Antibody substitutions against the YcgL domain-containing protein EDC23_2505

The target, EDC23_2505 from Thiohalophilus: MNAVSCYVYRSRRKPGTYVYLPVENDWSDVPEHIQQILGETEQFLELALTPERQLALCTGADVIAAIQEQGFYLQMPPGDKSVTSL

The starting antibody Fv, numbered sequentially along each chain: VH: QVQLVQSGAEVKKPGASVKVSCKASGYTLTGSLFHWVRQAPGQGLEWMGYIYPRNGETKYHQNFKDRVTMTRDTSISTAYMELSRLRSDDTAVYYCARRLMFGPAGYSKPYWGQGTTVTVSS VL: DIVMSQSPSSLSASVGDRVTITCKSSQSISDNYFGYDLLAWYQQKPGKSPKLLIYWAKYRQSGVPDRFSGSGSGTDFTLTISSLQPEDFATYYCQQSSDPPTFGQGTKLEIK

This is the structural model for those sequences.
């Protein structure tokens, strides 16, 4: 299986922040405190991701790794804040 | 389940180099950021830098920038840290640690290797 | 680099005691985007790698007993063990996740 279905949600409160879910509108793996920061969201895109897929800020591999490990991927606005964190 | 297995203990003389490996189990190398942290005997933990295995991008702490090289071989899911011009105060346990490359700072679960003891003595 | 100062350096306590360990950063470690404090607490037993207990100052990592709790904000943070157990004998480190990451010098907890 080369592609993973993703449902992308945009935060109105936090412009430039997106959540990728493997199951449409299933927020059960997203911690409550993350959902509270995001506030109201709207589905903005549906796509099938391969590891090689180039996205604006990352690759499909980055999204697939996050979904497999924690059940969602949170795309931060442009910048390098989370890359240097341990 | 993510597992990190590091290479075995090393004994080195001052002026030599050491290369420590960190092998990841499964598919976790993709989308990962690999950190290296050391701990001198009886001391705290000191961050050395990271590597992003997909493209090889690195960031080194200023204290190690001139002596450390971090690399990877994605075909065998292995990250490496090489420290050159060793001196006695480089004696430490060297850990690899892994987080997801992207996401909120400090959120994803970190996975740690078992540590590699490097002893530098005359 | 942001300096993380822990106190005490060591302490002894009995099983069942309430224990507190403090950590102070030389400057604010709050995340500007989400507003969380970028502070973690680790437990390390001799010969073992660090184990994450608390992230974002106050949230327990999965599998960590609820006797462990974190509190504080800005520059002043506390780890509390509400009822000390024999397996809690270890060294504890705070760690901030700004750039670059730094650790406190550790607190060695000995069980009487």
């Amino acid at each position: 299986m080369n592609a993973v279905s993703c449902y992308v949600y945009r935060s109105r409160r936090k412009p430039g922040t997106y959540v990728y879910l493997p199951v449409e509108n299933d927020w059960s793996d997203v911690p409550e405190h993350i959902q509270q920061i995001l506030g109201e969201t709207e589905q903005f895109l549906e796509l099938a991701l391969t590891p090689e897929r180039q996205l604006a800020l990352c690759t499909g591999a980055d999204v697939i790794a996050a979904i497999q490990e924690q059940g969602f991927y949170l795309q931060m606005p442009p910048g390098d804040k989370s890359v240097t964190s341990l | 389940q993510v597992q990190l297995v590091q290479s075995g203990a090393e004994v080195k003389k001052p002026g030599a180099s050491v290369k420590v490996s960190c092998k990841a189990s499964g598919y976790t190398l993709t989308g990962s950021l690999f950190h290296w942290v050391r701990q001198a005997p009886g001391q705290g933990l000191e961050w050395m830098g990271y590597i992003y295995p997909r493209n090889g991008e690195t960031k080194y702490h200023q204290n190690f920038k001139d002596r450390v090289t971090m690399t990877r071989d994605t075909s065998i899911s292995t990250a490496y840290m090489e420290l050159s011009r060793l001196r006695s105060d480089d004696t430490a346990v060297y850990y690899c640690a892994r987080r997801l490359m992207f996401g909120p700072a400090g959120y994803s679960k970190p996975y740690w290797g078992q540590g590699t003891t490097v002893t530098v003595s005359s | 680099d942001i300096v993380m100062s822990q106190s005490p350096s060591s302490l002894s306590a009995s099983v069942g005691d309430r224990v507190t360990i403090t950590c102070k950063s030389s400057q604010s470690i709050s995340d500007n985007y989400f507003g969380y404090d970028l502070l973690a607490w680790y437990q390390q037993k001799p010969g073992k790698s660090p184990k994450l207990l608390i992230y974002w100052a106050k949230y327990r990592q999965s599998g960590v007993p609820d006797r462990f709790s974190g509190s504080g904000s800005g520059t002043d943070f506390t780890l509390t063990i509400s009822s000390l157990q024999p397996e809690d004998f270890a060294t504890y480190y705070c760690q901030q996740s700004s750039d670059p990451p730094t650790f406190g010098q550790g607190t060695k907890l000995e069980i009487k």

Every structure and every effect on binding described here is a computational prediction, not a measurement.

1. Problem: Determine whether light p.Tyr36Ile + p.Tyr59Ser + p.Gln95Ala retains, exceeds or falls short of the starting design's binding. Solution: It is predicted to fall far short. Originally, both light tyrosines contact target His33, light Tyr36 also rests against target Ile37, and light Gln95 hydrogen-bonds to the backbone of target Leu86. The smaller replacements probably surrender these contacts, but the candidate cannot be placed reliably.

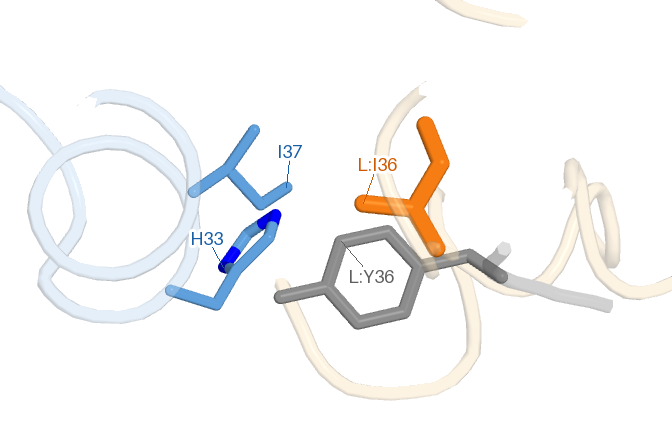
Light p.Tyr36Ile beside target His33 and Ile37, with the old side chain gray, the new one orange and target residues blue. These views use one predicted model apiece and draw its polar contacts as dashes; some don't hold up in repeat predictions, and the text doesn't count them.

2. Problem: Is heavy p.Gly31His + light p.Asp31Trp + p.Tyr55Leu a good or bad idea for binding? Solution: A bad idea; predicted binding drops sharply. The original residues only graze the target: heavy Gly31 at Asp62 and Ala65, light Asp31 at Lys81, and light Tyr55 at His33. No dependable pose emerges, and such faint contacts do not explain the loss.

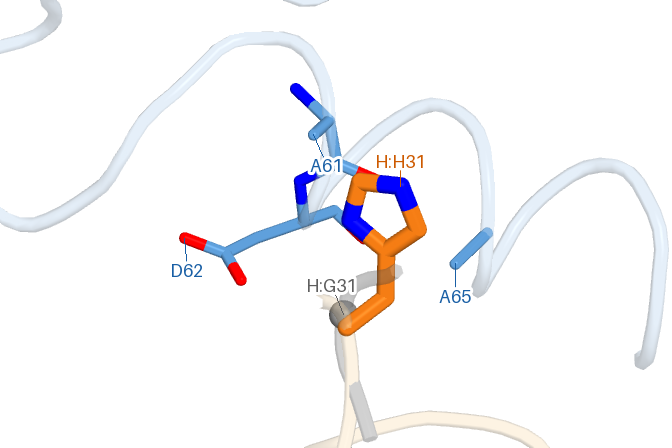
Heavy p.Gly31His, overlaid on the earlier pose, near target Ala61, Asp62 and Ala65.

3. Problem: Classify heavy p.Arg98Asn + p.Gly103Trp + p.Tyr111Asn + light p.Trp56Asp as affinity-enhancing, affinity-reducing or neutral. Solution: Strongly affinity-reducing, by prediction. Neutral asparagine cannot reproduce heavy Arg98's salt bridge to target Glu69, and aspartate lacks the ring that light Trp56 lays against target His33 and Ile34. Either could matter, but the new pose is uncertain.

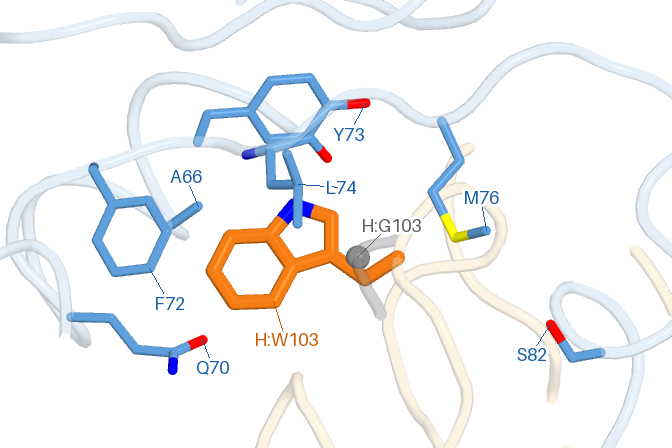
Heavy p.Gly103Trp with target Tyr73, Leu74, Met76 and Ser82.

4. Problem: Predict the effect of heavy p.Met101Val + light p.Trp56Leu + p.Gln95Phe on complex formation. Solution: It is predicted to be strongly disfavoured. Heavy residue 101, in CDR-H3, trades target Val83 for Ala66. Light Phe95 touches target Leu86 but cannot supply glutamine's hydrogen bond, and light Leu56 only brushes target His33. The antibody shifts, and heavy Phe102 leaves target Cys58 and Tyr73.

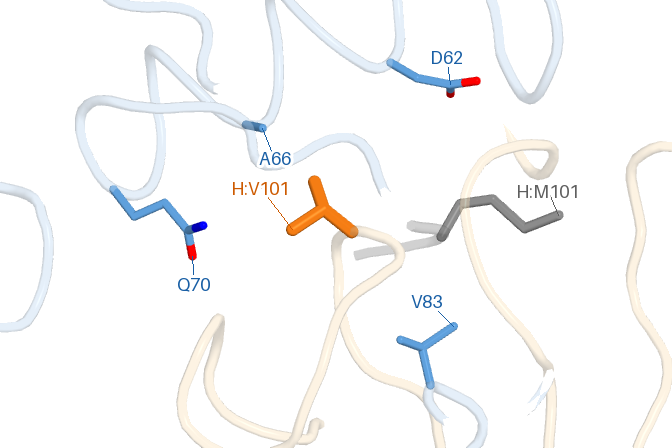
Heavy p.Met101Val with target Asp62, Ala66, Gln70 and Val83.

5. Problem: If I introduce heavy p.Gly103Glu + p.Pro104Glu + light p.Tyr33Glu, does binding go down? Solution: Yes, predicted binding drops. Heavy residue 104 stops packing against target Leu74 and Met76. Light residue 33 keeps its backbone hydrogen bond to target Lys14 but loses its packing against target Lys14, Met76 and Pro77. This largely nonpolar surface probably suits rings better than carboxylates.

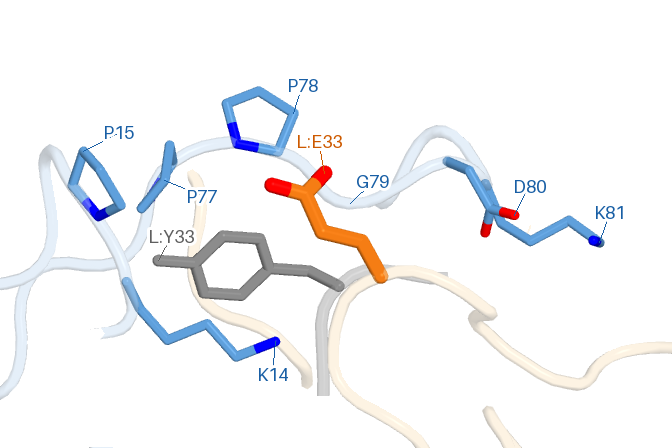
Light p.Tyr33Glu with target Lys14, Pro77 and Gly79.

6. Problem: Determine whether heavy p.Thr28Asn + light p.Asp31Glu + p.Phe34Leu retains, exceeds or falls short of the starting design's binding. Solution: It is predicted to exceed it and becomes the best design so far. In CDR-L1, light Leu34 keeps phenylalanine's contacts with target Ile37 and Met76 while exchanging Leu74 for Lys14, so a branched hydrophobe may fit better. Light Glu31 still only skims target Lys81, and heavy Asn28 makes no lasting contact. Elsewhere, heavy Trp112 and light Gln95 gain packing against target Leu86. All three substitutions carry forward, their separate contributions unknown.

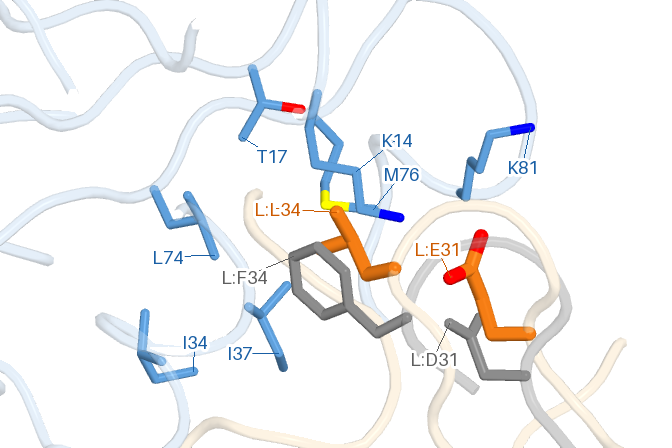
Light p.Phe34Leu + p.Asp31Glu with target Lys14, Ile37, Leu74, Met76 and Lys81.

7. Problem: Is heavy p.Gly103Ser + p.Gly106Val + p.Tyr107Phe + light p.Leu34Phe a good or bad idea? Solution: A bad idea; modelled binding falls below the best design so far. Heavy residue 103 loses its backbone hydrogen bond to target Ser82, and heavy residue 107 trades target Gln70 for Leu74. The pose moves, and heavy Arg98's salt bridge breaks. Light Phe34 keeps leucine's partners, so the reversal is not clearly responsible.

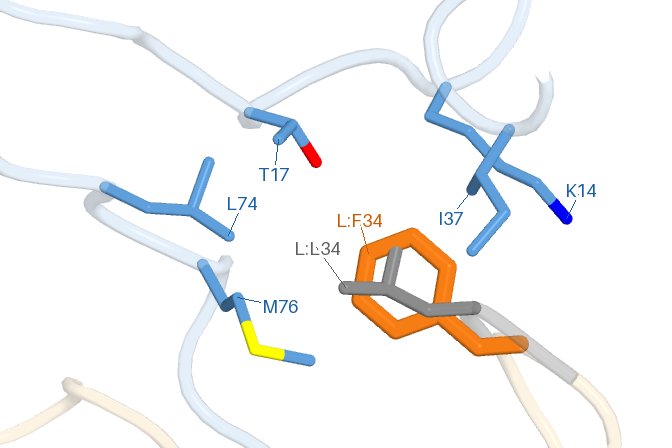
Light p.Leu34Phe with target Lys14, Ile37 and Met76.

8. Problem: Classify heavy p.Met101Ala + p.Gly103Leu + light p.Ser30Thr + p.Tyr33Glu as affinity-enhancing, affinity-reducing or neutral. Solution: Affinity-reducing, as computed. Heavy Leu103 gains packing against target Tyr73 and Leu74, but CDR-H3 loses backbone hydrogen bonds to target Ser82 and Thr84. Light Glu33 gives up tyrosine's packing against target Lys14 and its hydrogen bond to target Pro15. Either chain's losses could contribute.

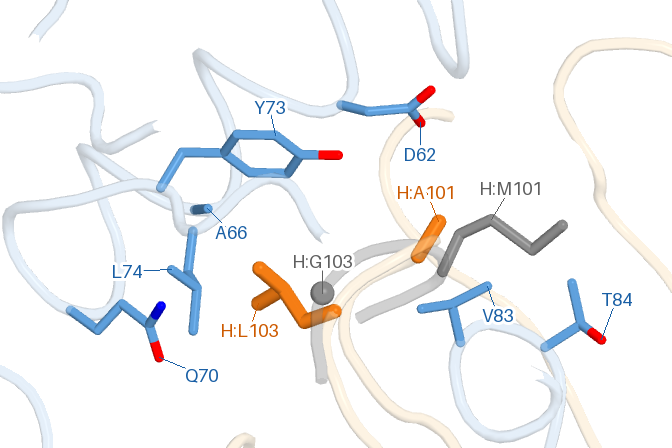
Heavy p.Gly103Leu + p.Met101Ala with target Tyr73, Leu74, Val83 and Thr84.

9. Problem: Predict the effect of heavy p.Arg99Gln + p.Phe102Pro + p.Gly103Tyr on complex formation. Solution: It is predicted to be heavily disfavoured. Heavy Arg99 holds target Ser85 and Leu86, while heavy Phe102 spans target Cys58, Asp62, Tyr73 and Val83. Their shorter replacements hardly reach the target. New packing by heavy Tyr103 against target Leu57, Met76 and Val83 apparently cannot compensate.

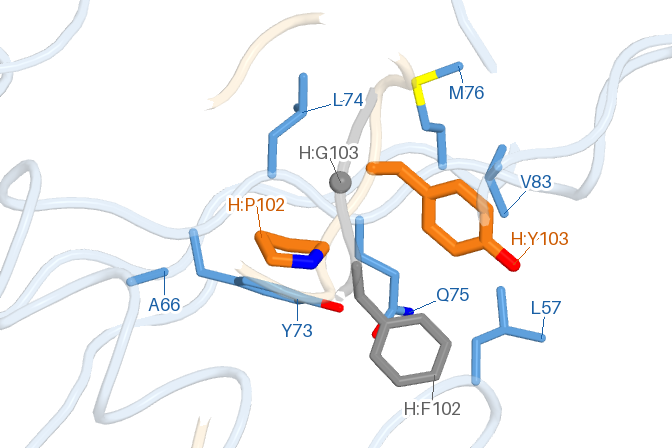
Heavy p.Gly103Tyr + p.Phe102Pro with target Leu57, Tyr73, Met76 and Val83.

10. Problem: If I introduce heavy p.Tyr107Trp + p.Tyr111Asn + light p.Ser97His, does binding go down? Solution: Yes, predicted binding drops steeply. Heavy Trp107 keeps target Phe72 and reaches Pro31 but loses Ile34, while heavy Met101 loses contacts with target Val83 and Thr84. Light His97 preserves serine's hydrogen bonds to target Ser85 and Leu86, which suggests the trouble lies in the heavy chain.

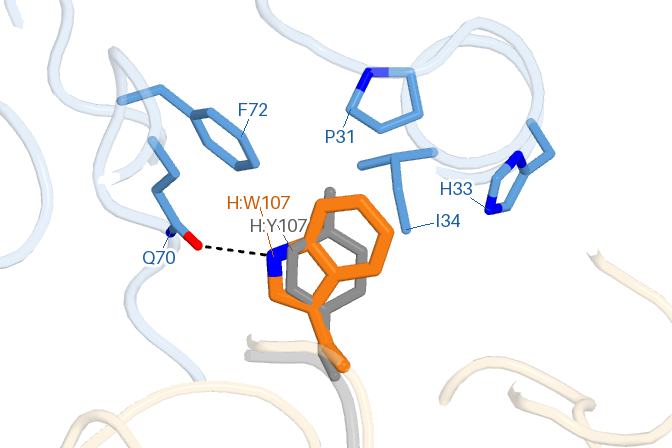
Heavy p.Tyr107Trp with target Pro31, Ile34, Gln70 and Phe72.

11. Problem: Determine whether heavy p.Phe102Leu + p.Gly106Ala + p.Tyr111Phe + light p.Ser98Asp retains, exceeds or falls short of the binding of the best design so far. Solution: It is predicted to fall short. Heavy Leu102 keeps target Tyr73 but loses Cys58, Asp62 and Val83, and the antibody repositions. The missing ring may outweigh a new salt bridge between light Asp98 and target Lys81.

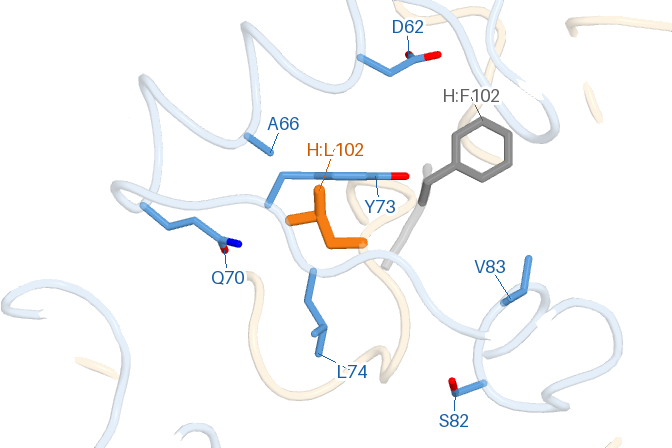
Heavy p.Phe102Leu with target Asp62, Tyr73 and Val83.

12. Problem: Is heavy p.Gly31Phe + p.Tyr111Phe + light p.Tyr36Met a good or bad idea? Solution: A bad idea; expected binding drops. Two marginal positions gain packing, heavy Phe31 against target Ala61 and Ala65, and light Met36 against target Ile37. However, heavy Tyr52 loses its hydrogen bond to target Asp62, and heavy Arg54 leaves target Thr59. The added bulk may displace these CDR-H2 residues.

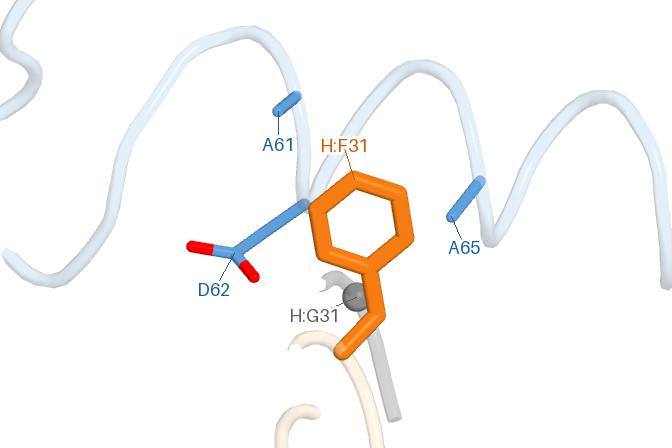
Heavy p.Gly31Phe with target Ala61, Asp62 and Ala65.

13. Problem: Classify heavy p.Phe102Thr + light p.Tyr55Leu + p.Ser97Asn as affinity-enhancing, affinity-reducing or neutral. Solution: It is predicted to be strongly affinity-reducing. Threonine is probably too small to cover heavy Phe102's patch, and leucine cannot make the hydrogen bond that light Tyr55, a framework residue, now forms with target His33. Without a trustworthy pose, both explanations remain tentative.

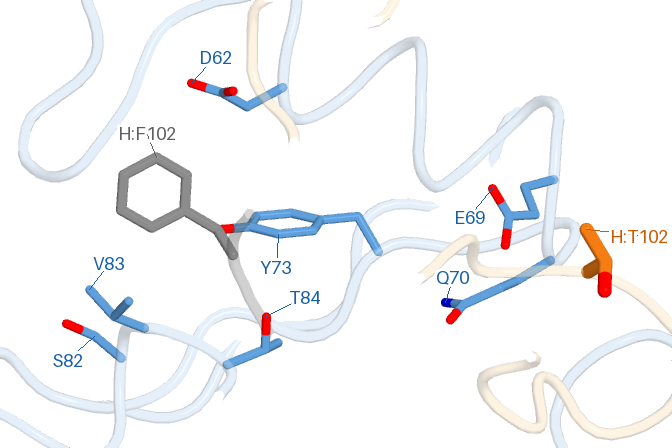
Heavy p.Phe102Thr, overlaid on the earlier pose, near target Asp62, Tyr73 and Val83.

14. Problem: Predict the effect of heavy p.Leu100Phe + p.Met101Thr + light p.Leu34Thr on complex formation. Solution: It is predicted to be greatly disfavoured. Heavy Leu100 nestles against a target helix at Ala65, Ala66, Glu69 and Gln70; phenylalanine, perhaps too bulky, keeps only Ala65. In the altered pose, heavy Thr101 has no stable partner, and light Thr34 retains target Met76 but loses Lys14 and Ile37.

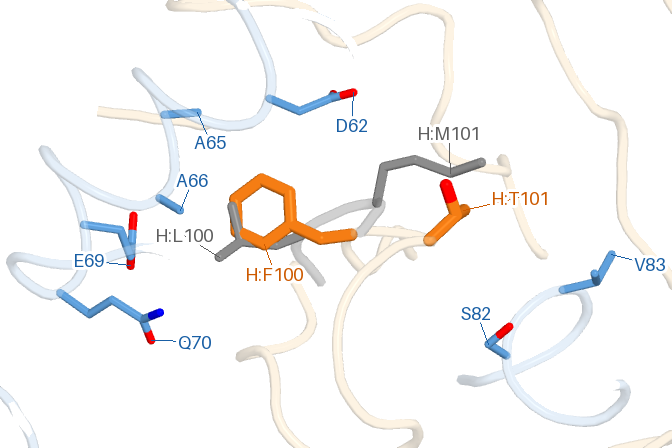
Heavy p.Leu100Phe + p.Met101Thr with target Ala65, Ala66, Glu69, Gln70 and Val83.

15. Problem: If I introduce heavy p.Asn28Tyr + p.Tyr107Ala + light p.Gln95Met, does binding go down? Solution: Yes, modelled binding falls sharply. Heavy Ala107 still touches target Phe72 but no longer reaches Ile34. Light Met95 lies against target Leu86 without glutamine's hydrogen bond. Loosening both sites may explain why the antibody shifts.

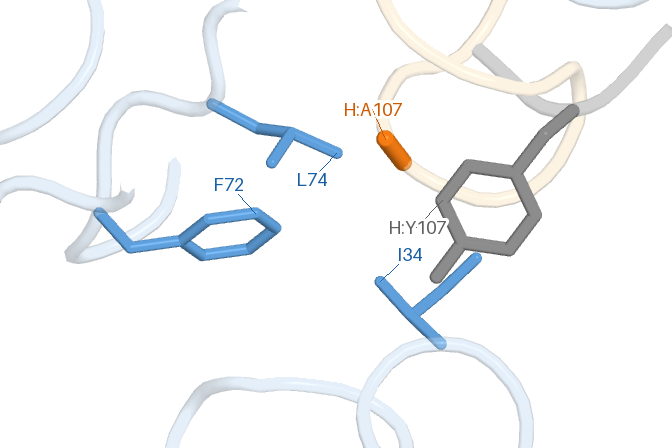
Heavy p.Tyr107Ala, with the earlier antibody overlaid on the new pose, near target Ile34, Phe72 and Leu74.

16. Problem: Determine whether heavy p.Met101Ala + p.Gly103Leu + light p.Tyr36Phe + p.Trp56Asn retains, exceeds or falls short of the binding of the best design so far. Solution: It is predicted to exceed it, and all four substitutions carry forward. Heavy Leu103 again exchanges a backbone hydrogen bond for packing against target Tyr73 and Leu74. Light Phe36 meets target Ile34 and Ile37, a nonpolar pair suited to its ring, whereas tyrosine only grazes Met76. Light Asn56 gives up tryptophan's contacts. Candidate 8 has the same heavy substitutions, so the light-chain differences separate the two outcomes, though none is isolated.

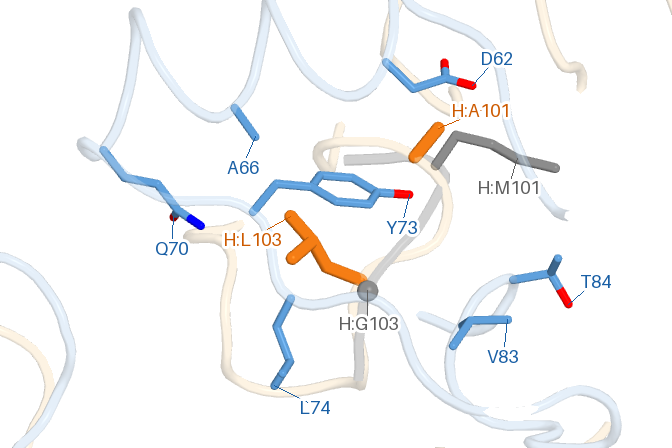
Heavy p.Gly103Leu + p.Met101Ala with target Asp62, Tyr73, Leu74 and Thr84.

17. Problem: Is heavy p.Arg54Tyr + light p.Leu38His + p.Ser97His a good or bad idea? Solution: A good idea; predicted affinity rises, and all three substitutions are kept. Heavy Tyr54 retains target Thr59 while adding packing against Ala61 and a hydrogen bond to Gln54. Light His38 retains target Ser82 and adds a hydrogen bond to Asp80, which leucine's side chain cannot make. Light His97 preserves serine's bonds. The new polar contacts plausibly contribute to the gain.

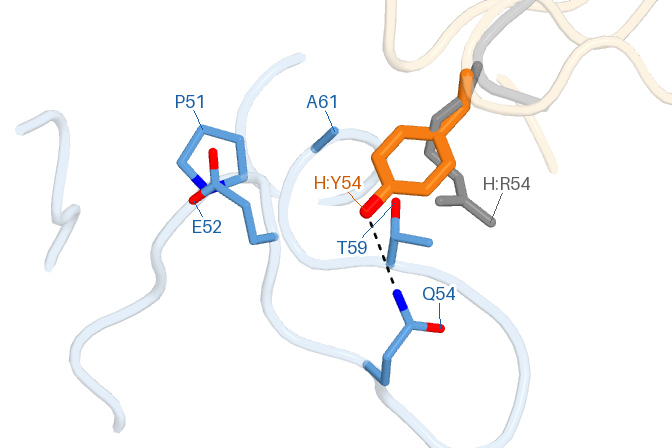
Heavy p.Arg54Tyr with target Gln54, Thr59 and Ala61.

Candidate 17 is the best design overall, predicted to bind far better than the start: VH: QVQLVQSGAEVKKPGASVKVSCKASGYNLTGSLFHWVRQAPGQGLEWMGYIYPYNGETKYHQNFKDRVTMTRDTSISTAYMELSRLRSDDTAVYYCARRLAFLPAGYSKPYWGQGTTVTVSS VL: DIVMSQSPSSLSASVGDRVTITCKSSQSISENYLGFDHLAWYQQKPGKSPKLLIYNAKYRQSGVPDRFSGSGSGTDFTLTISSLQPEDFATYYCQQHSDPPTFGQGTKLEIK

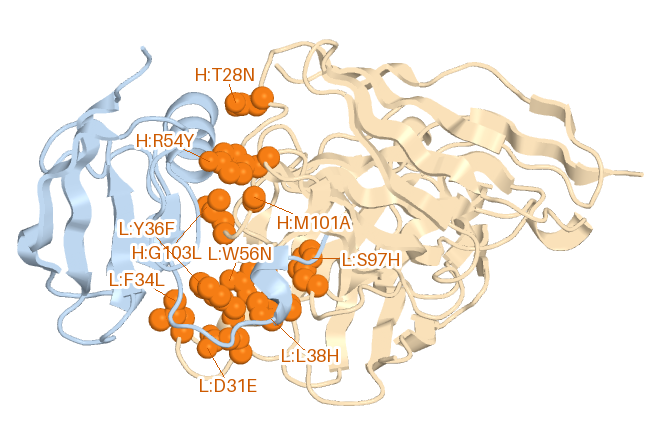
The whole final complex, with the target pale blue, the antibody pale orange and side chains that differ from the start as orange spheres.

The predictions favour a binder centred on heavy CDR-H3. It offers positively charged Arg98 to target Glu69, aliphatic Leu100 to the helix around target Ala66, aromatic Phe102 to target Cys58 and Asp62, nonpolar Leu103 and Pro104 to target Tyr73, Leu74 and Met76, and the ring of Tyr107 to target Ile34. Alongside it, light Tyr33, Leu34 and Phe36 supply aromatic and aliphatic cover for target Lys14, Ile34, Ile37 and Met76.

They also favour hydrogen bonds to the end of the target chain, Ser85 and Leu86, from heavy Arg99 and light Gln95 and His97. Rings that both pack and hydrogen-bond appear to suit heavy 54 and light 38, while heavy Met101 and light Trp56 are replaceable in a suitable combination.

The predictions argue against glutamate at light 33 or heavy 104, extra bulk at heavy 100, leucine at light 55, and replacing heavy Phe102, heavy Tyr107 or light Gln95. Because every candidate combines substitutions, each preference is an inference, and any new contact needs weighing against those lost elsewhere.